The target was a jacalin-type lectin domain-containing protein from Adineta steineri.

Target sequence: MTDKLAGGSGGIPFNDAELLDSSKIYAPQIISMTQGTYASVLVVGMIQITYAADDGTSFAAPKHGNLGEASNTTTCGSFNLQPDEKIIQVNGRYSARINSLQFVTTKNRQVPDPACGGTDGAMFTDSKLGYYLSFISGRSGVTLDAIQFHWVKFLGMTYN

Starting minibinder sequence: SLEEMLEEVKNSIDFNAGVTEDLLKILREAKEMEEESSGEDKKIYKEIVEVLIKMIMTLYSTGDDLEYIKAILEEEIARRQ

This is the structural model for those sequences.
Amino acid sequence: MTDKLAGGSGGIPFNDAELLDSSKIYAPQIISMTQGTYASVLVVGMIQITYAADDGTSFAAPKHGNLGEASNTTTCGSFNLQPDEKIIQVNGRYSARINSLQFVTTKNRQVPDPACGGTDGAMFTDSKLGYYLSFISGRSGVTLDAIQFHWVKFLGMTYN
Amino acid sequence: SLEEMLEEVKNSIDFNAGVTEDLLKILREAKEMEEESSGEDKKIYKEIVEVLIKMIMTLYSTGDDLEYIKAILEEEIARRQ
Repeated sequence: MTDKLAGGSGGIPFNDAELLDSSKIYAPQIISMTQGTYASVLVVGMIQITYAADDGTSFAAPKHGNLGEASNTTTCGSFNLQPDEKIIQVNGRYSARINSLQFVTTKNRQVPDPACGGTDGAMFTDSKLGYYLSFISGRSGVTLDAIQFHWVKFLGMTYN
Repeated sequence: SLEEMLEEVKNSIDFNAGVTEDLLKILREAKEMEEESSGEDKKIYKEIVEVLIKMIMTLYSTGDDLEYIKAILEEEIARRQ
């Protein structure tokens, strides 16, 4: 069951799962994001996830969003998760676009800290007890316009 | 001119995005055919899926490079003003 889409209706749809091997279970290994000013709001300008599969192979998914330097775009960082570290919660804000994002991990890390983006818009939290983040879908264009998080159960991760 | 190059780069970005979208539609159909197939047919559709993913990743990379060129041109045009 997929979770609720946050953000607006702009941009073009994307779904990282379309490029992943459906026979494998994936989770984020590296998350890279930028922030910048668009329409007078500090927003998430781009997100890119490198996924790790349960067999140890990895896949760098495409960038989603491409906010340029004229928007005072800066990096929010590139965050490496350890092999046993999973994302269990996402915090963010949205209005017409995704205004901020922050991920919470099983190692009690909040990445980035402070959250990527600004403080405008409605807050959201996405999580599912007993699950970890597998992949993302959403909408993007100049910015990250909308995002949806897809969760999988911990069963395989608990027992080695 | 820089402005003419910028316009051509913008057009190339649009074309690249359109081809990517079309290939994603084909990819979805190919994945459906793979799932419905068995034996040698399934292996053929699996190979098609793998090639399409490689092509789509190349198009995403090309799009990123075009956006980078666009940013360089926009910055230089602004600097000359």

The structures and effects described here were computed rather than measured, and remain unverified predictions.

The first trial changed the binder's leucine 24 to phenylalanine and methionine 57 to valine. Following these mutations, predicted binding was reduced. Leu24, on the first helix, had grazed the target's Glu18 and Leu19, while Met57, on the second, had packed against its Phe59 and Pro62. The variant could not be placed reliably on the target, and either mutation might have been responsible. The starting design remained the baseline.

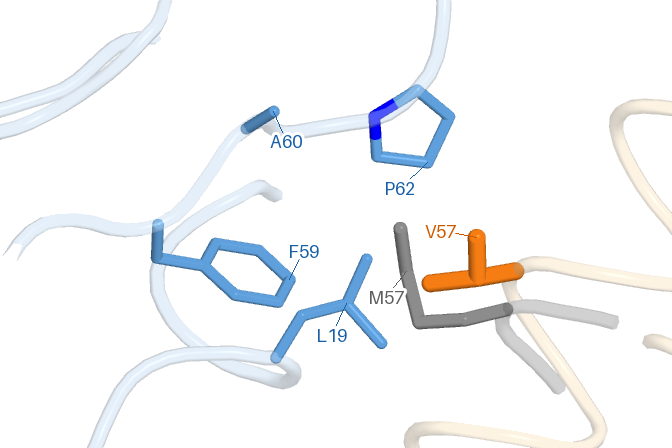
Methionine 57 to valine near target Leu19, Phe59, Ala60 and Pro62, with the old side chain gray, the new one orange and target residues blue. Throughout, dashed lines are the polar contacts of just the one model drawn; the text goes by what most predictions agree on, which may be fewer bonds.

If arginine 28 to glutamate were tested, it should come out behind the baseline. Arg28, on the first helix, had formed a salt bridge with the target's Glu18. Reversing its charge probably turned attraction into repulsion, and no dependable binding arrangement emerged. The mutation was dropped.

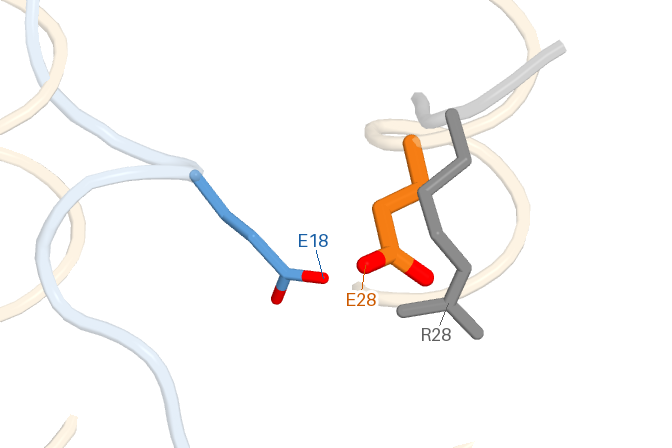
Arginine 28 to glutamate near target Glu18, with the variant laid onto the earlier pose.

For tyrosine 60 to aspartate, the predicted direction of binding was downward. Tyr60, on the second helix, had rested against the target's Pro62. Aromatic rings pack well on proline, whereas a short, charged aspartate probably could not cover it. The variant's placement was uncertain, and tyrosine stayed.

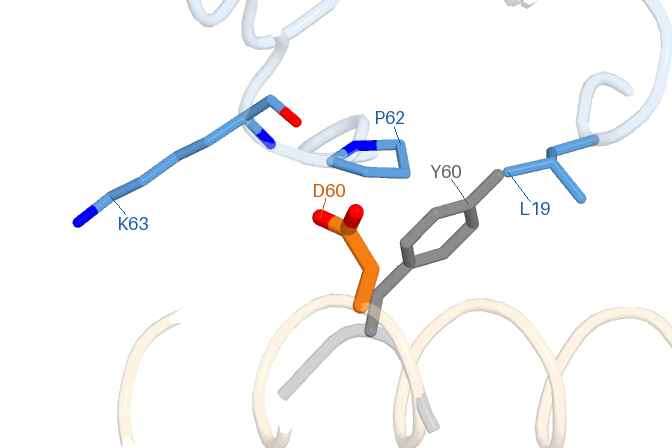
Tyrosine 60 to aspartate near target Leu19, Pro62 and Lys63, with the variant laid onto the earlier pose.

The binder was next altered by glutamate 67 to phenylalanine, which tightened its predicted grip. On the second helix, Glu67 had lain against the target's Asn66, but Phe67 packed on Gly11, Ile12, Gly141 and Val142. Glycines leave room for a ring to approach the backbone, and the two aliphatic residues probably offered it nonpolar surface to bury. The binder's Leu24 also settled against target Glu18. This variant became the baseline.

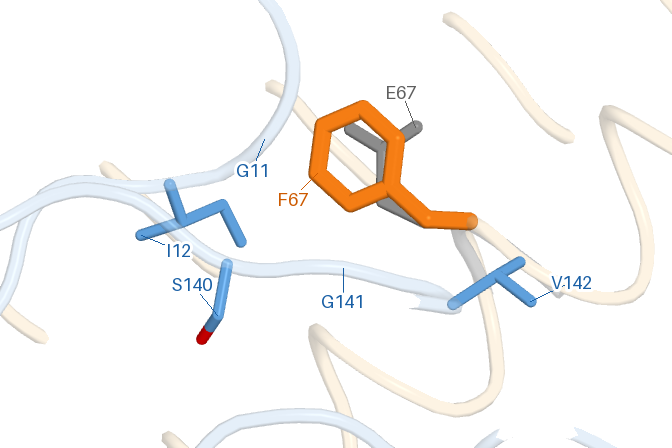
Glutamate 67 to phenylalanine among target Gly11, Ile12, Gly141 and Val142, with the old binder laid onto the new pose.

Following aspartate 64 to asparagine, also on the second helix, predicted binding was enhanced. Asp64 had simply packed on the target's Gly65 and Asn66. Asn64 still touched Asn66, made a backbone hydrogen bond with it, and hydrogen-bonded to the backbone of target Lys63. An amide can donate hydrogen bonds where a carboxylate cannot, which may explain the gain. The mutation was carried forward.

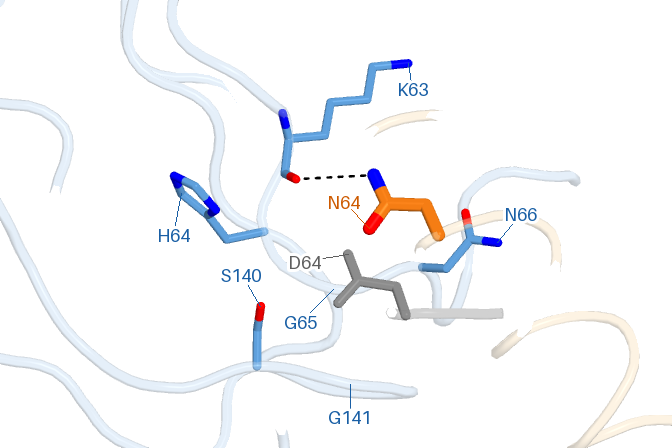
Aspartate 64 to asparagine beside target Lys63, Gly65 and Asn66.

If tyrosine 60 to phenylalanine, asparagine 64 to leucine and tyrosine 68 to alanine were tested together, they should fall far behind the baseline. Tyr60 had been packing on the target's Leu19 and Pro62, Asn64 had supplied its hydrogen bonds, and Tyr68 had brushed target Asn66. No credible complex emerged. Losing the amide was one plausible cause, but the trial could not separate the three, and all were discarded.

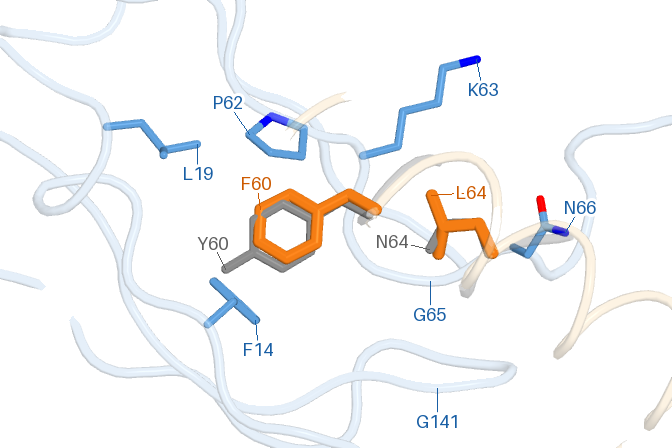
Asparagine 64 to leucine and tyrosine 60 to phenylalanine near target Leu19, Pro62, Lys63 and Asn66, with the variant laid onto the earlier pose.

With alanine 71 to glutamine and glutamate 74 to leucine, both on the second helix, predicted binding moved in no clear direction. Gln71 packed on the target's Val142 just as alanine had, and Leu74 gave up only a faint touch on target Tyr38. The baseline was unchanged.

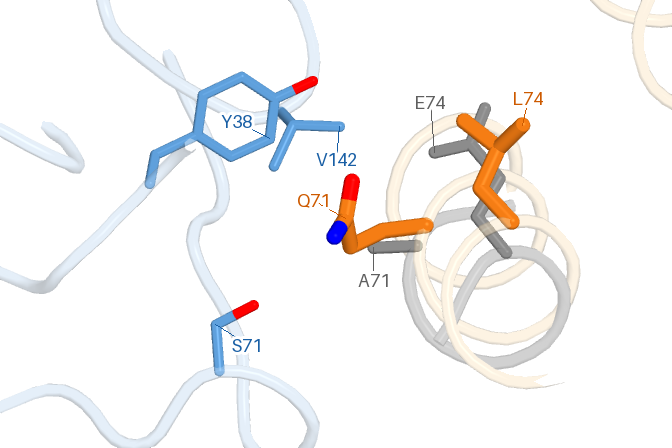
Alanine 71 to glutamine and glutamate 74 to leucine near target Tyr38, Ser71 and Val142.

The first helix was then altered by leucine 24 to phenylalanine, arginine 28 to glutamine and lysine 31 to glutamate. The predicted grip loosened greatly. All three original residues had engaged the target's Glu18: Leu24 by packing, Arg28 by its salt bridge, and Lys31 by hydrogen bonds to the backbone there and at Leu20. The variant had no trustworthy pose, perhaps because it removed two positive charges and added a negative one beside an acidic residue. It was set aside.

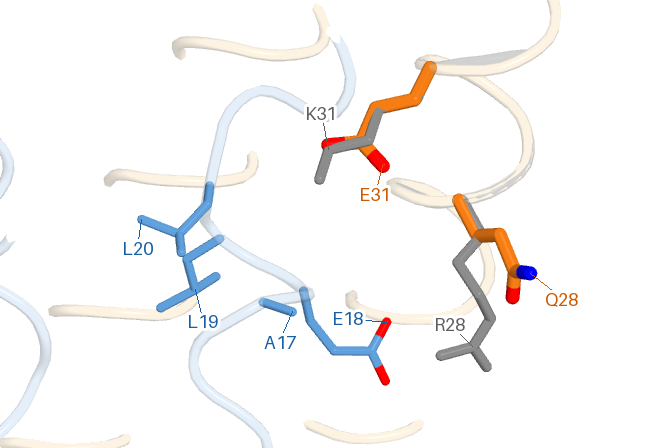
Lysine 31 to glutamate and arginine 28 to glutamine near target Glu18, Leu19 and Leu20, with the variant laid onto the earlier pose.

Following glutamate 35 to arginine and glycine 63 to leucine, predicted binding was enhanced. Neither position had made steady contact before. Arg35, on the first helix, only skimmed the target's Ser22, while Leu63, on the second, packed on target Ile12, which the binder's Ala17 stopped touching. That hydrophobic pairing seemed the likelier contributor, although it was not isolated. Both mutations entered the baseline.

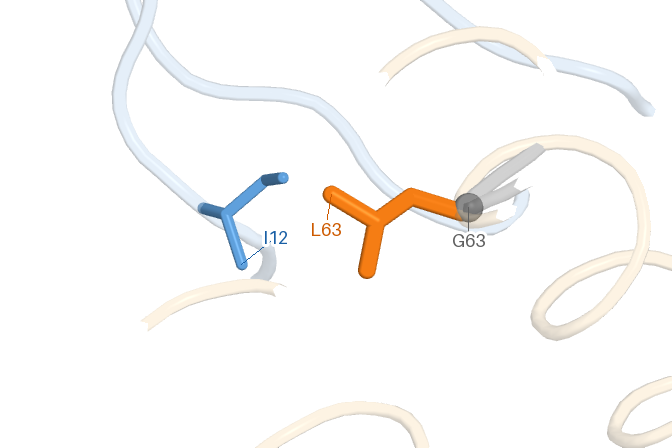
Glycine 63 to leucine beside target Ile12.

If alanine 71 to serine were tested, it should come out about level with the baseline. The similarly small serine kept the contact with target Val142. Elsewhere, the binder's Ile53 packed on target Leu19 and its Glu75 hydrogen-bonded to the target's own Ser71, without evident benefit. Alanine was retained.

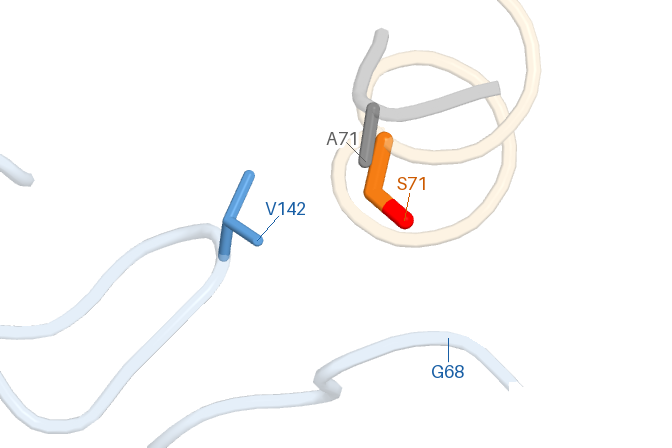
Alanine 71 to serine near target Gly68 and Val142.

For leucine 24 to proline, leucine 27 to isoleucine and isoleucine 56 to valine, predicted binding headed sharply downward. These residues had lined the target's Glu18 and Leu19, Leu27 only lightly, and the variant could not be positioned with confidence. Proline may have distorted the first helix, or the shorter valine may have fallen short of Leu19. None was kept.

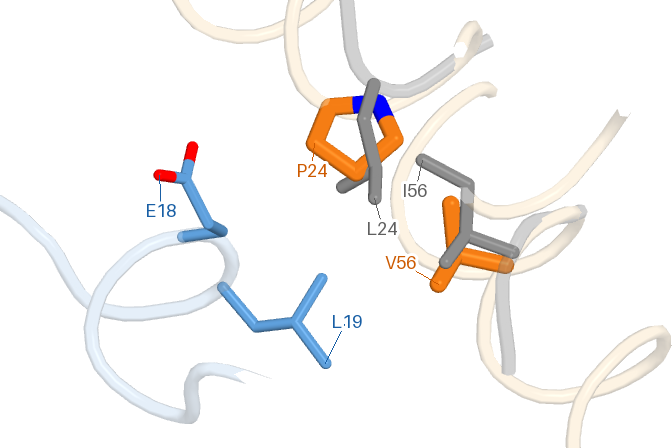
Leucine 24 to proline and isoleucine 56 to valine near target Glu18 and Leu19.

The second helix was altered by methionine 57 to lysine, threonine 58 to asparagine and alanine 71 to phenylalanine, and the predicted grip tightened. Met57 had packed on the target's Pro62, whereas Lys57 lay along Phe59 and hydrogen-bonded to the backbone of Ala60, as suits a long chain with a polar tip. Phe71 extended the contact with target Val142 to Tyr38 and Leu67, probably burying more nonpolar surface. Position 58 made no steady contact either way, and the binder's Tyr60 lost touch with target Leu19. The credit could not be divided, and all three joined the baseline.

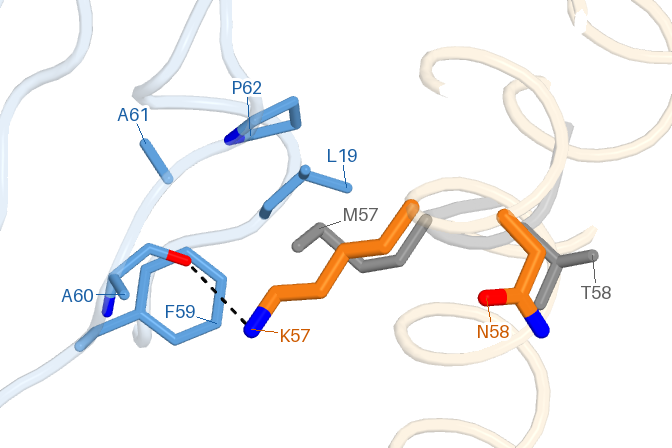
Methionine 57 to lysine and threonine 58 to asparagine near target Phe59, Ala60 and Pro62.

Following leucine 27 to methionine, predicted binding was essentially unaltered. Leu27 had only grazed the target's Glu18 and Leu19. The flexible methionine packed more fully on Leu19, but apparently added little, so leucine stayed.

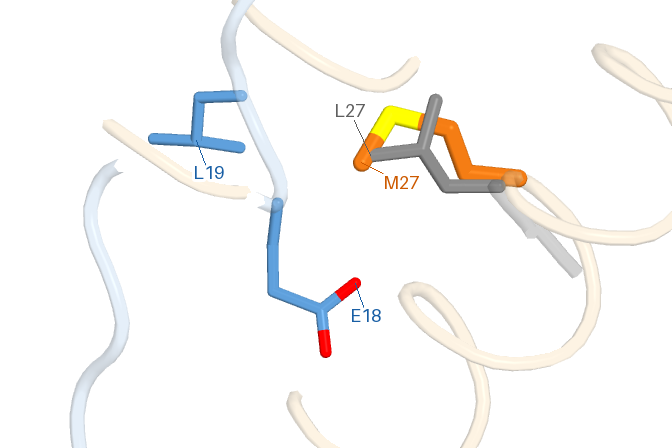
Leucine 27 to methionine beside target Glu18 and Leu19.

If arginine 35 to lysine were tested, it should roughly match the baseline. Neither side chain held a lasting contact with the target, and the positive charge was conserved. Arginine remained.

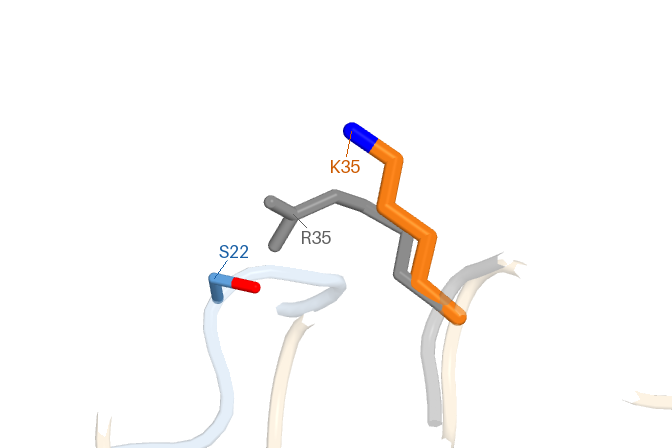
Arginine 35 to lysine near target Ser22.

For leucine 63 to tyrosine, the predicted direction was steeply downward. Both residues packed on the target's Ile12, so the contacts did not explain the loss. The larger, stiffer ring may have fitted the space poorly. Leucine was kept.

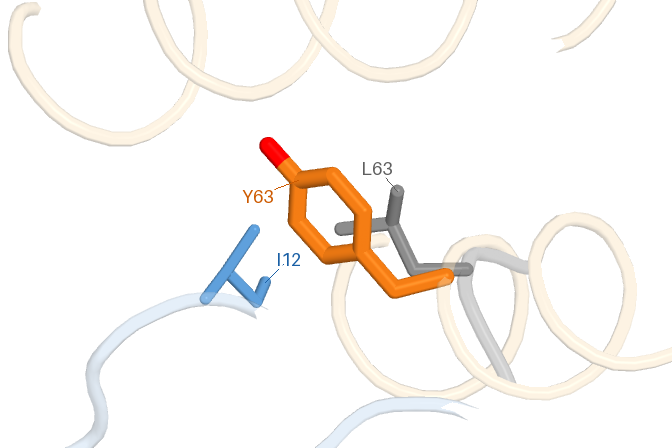
Leucine 63 to tyrosine beside target Ile12.

The binder was then altered by arginine 28 to lysine and lysine 31 to tyrosine, which greatly loosened its predicted grip. The salt bridge to target Glu18 and the hydrogen bonds to the backbone of Glu18 and Leu20 disappeared, and the binder adopted a different pose in which neither new residue held the target. Keeping a positive charge at 28 was therefore not enough in this pair, and the baseline stood.

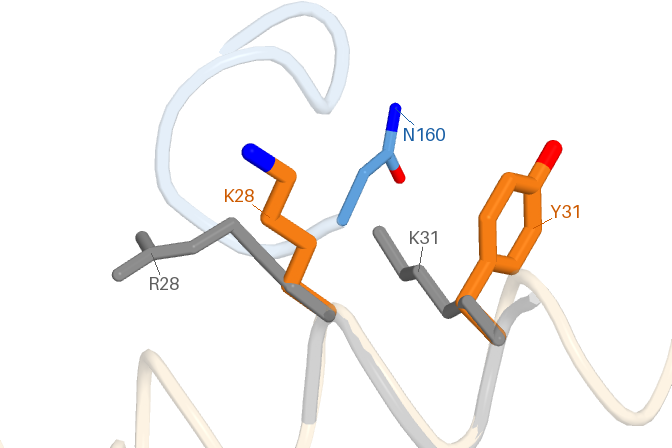
Lysine 31 to tyrosine and arginine 28 to lysine, with target Asn160 drawn and the old binder laid onto the new pose.

Following arginine 35 to histidine, lysine 57 to arginine and phenylalanine 71 to glutamate, predicted binding was greatly reduced. Position 35 remained out of steady contact, and Arg57 reproduced lysine's contacts. Glu71 still touched the target's Val142 and hydrogen-bonded to its Ser71 and the backbone of Gly68, but no longer packed on Tyr38 or Leu67. Placing a charge on this nonpolar patch was the most plausible cause, though not an isolated one. The variant was dropped.

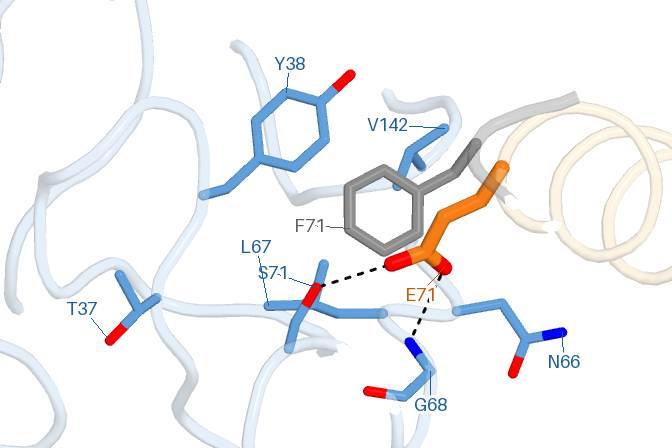
Phenylalanine 71 to glutamate among target Tyr38, Leu67, Gly68, Ser71 and Val142.

The best design was thus the baseline from the twelfth trial, carrying Arg35, Lys57, Asn58, Leu63, Asn64, Phe67 and Phe71. It was predicted to bind far better than the starting design, with a confidently modelled interface.

Final sequence: SLEEMLEEVKNSIDFNAGVTEDLLKILREAKEMERESSGEDKKIYKEIVEVLIKMIKNLYSTLNDLFYIKFILEEEIARRQ

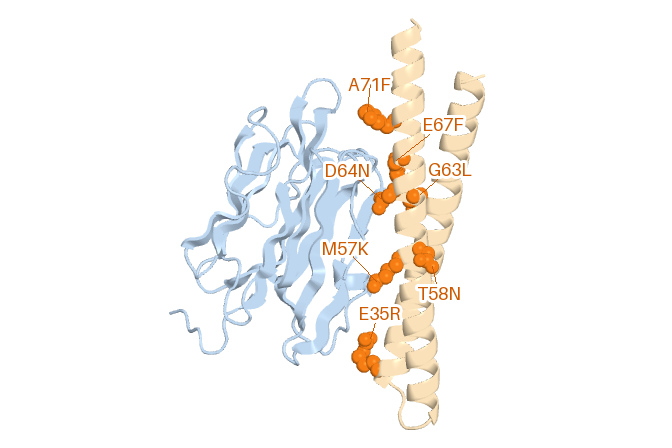
The final complex, with the target pale blue, the binder pale orange and side chains that differ from the start as orange spheres.

On the first helix, the predictions favored Arg28 and Lys31 facing the target's Glu18 and nearby backbone, with Leu24 packed alongside. On the second, they favored aliphatic Ile53 and Ile56 against target Leu19, the long Lys57 at Phe59 and Ala60, an aromatic Tyr60 on Phe14 and Pro62, and the amide of Asn64 at the Lys63 to Asn66 loop. Nonpolar packing completed the interface, with Leu63 on target Ile12, Phe67 across Ile12, Gly141 and Val142, Tyr68 on Val142, and Phe71 against Tyr38, Leu67 and Val142.

The predictions argued against acidic residues at binder positions 28, 60, 64 and 67, and against tyrosine at 63. Less certainly, since they came in combinations, they disfavored glutamate at 71, proline or phenylalanine at 24, and replacing Lys31. Conservative swaps at 27 and 35 made little predicted difference.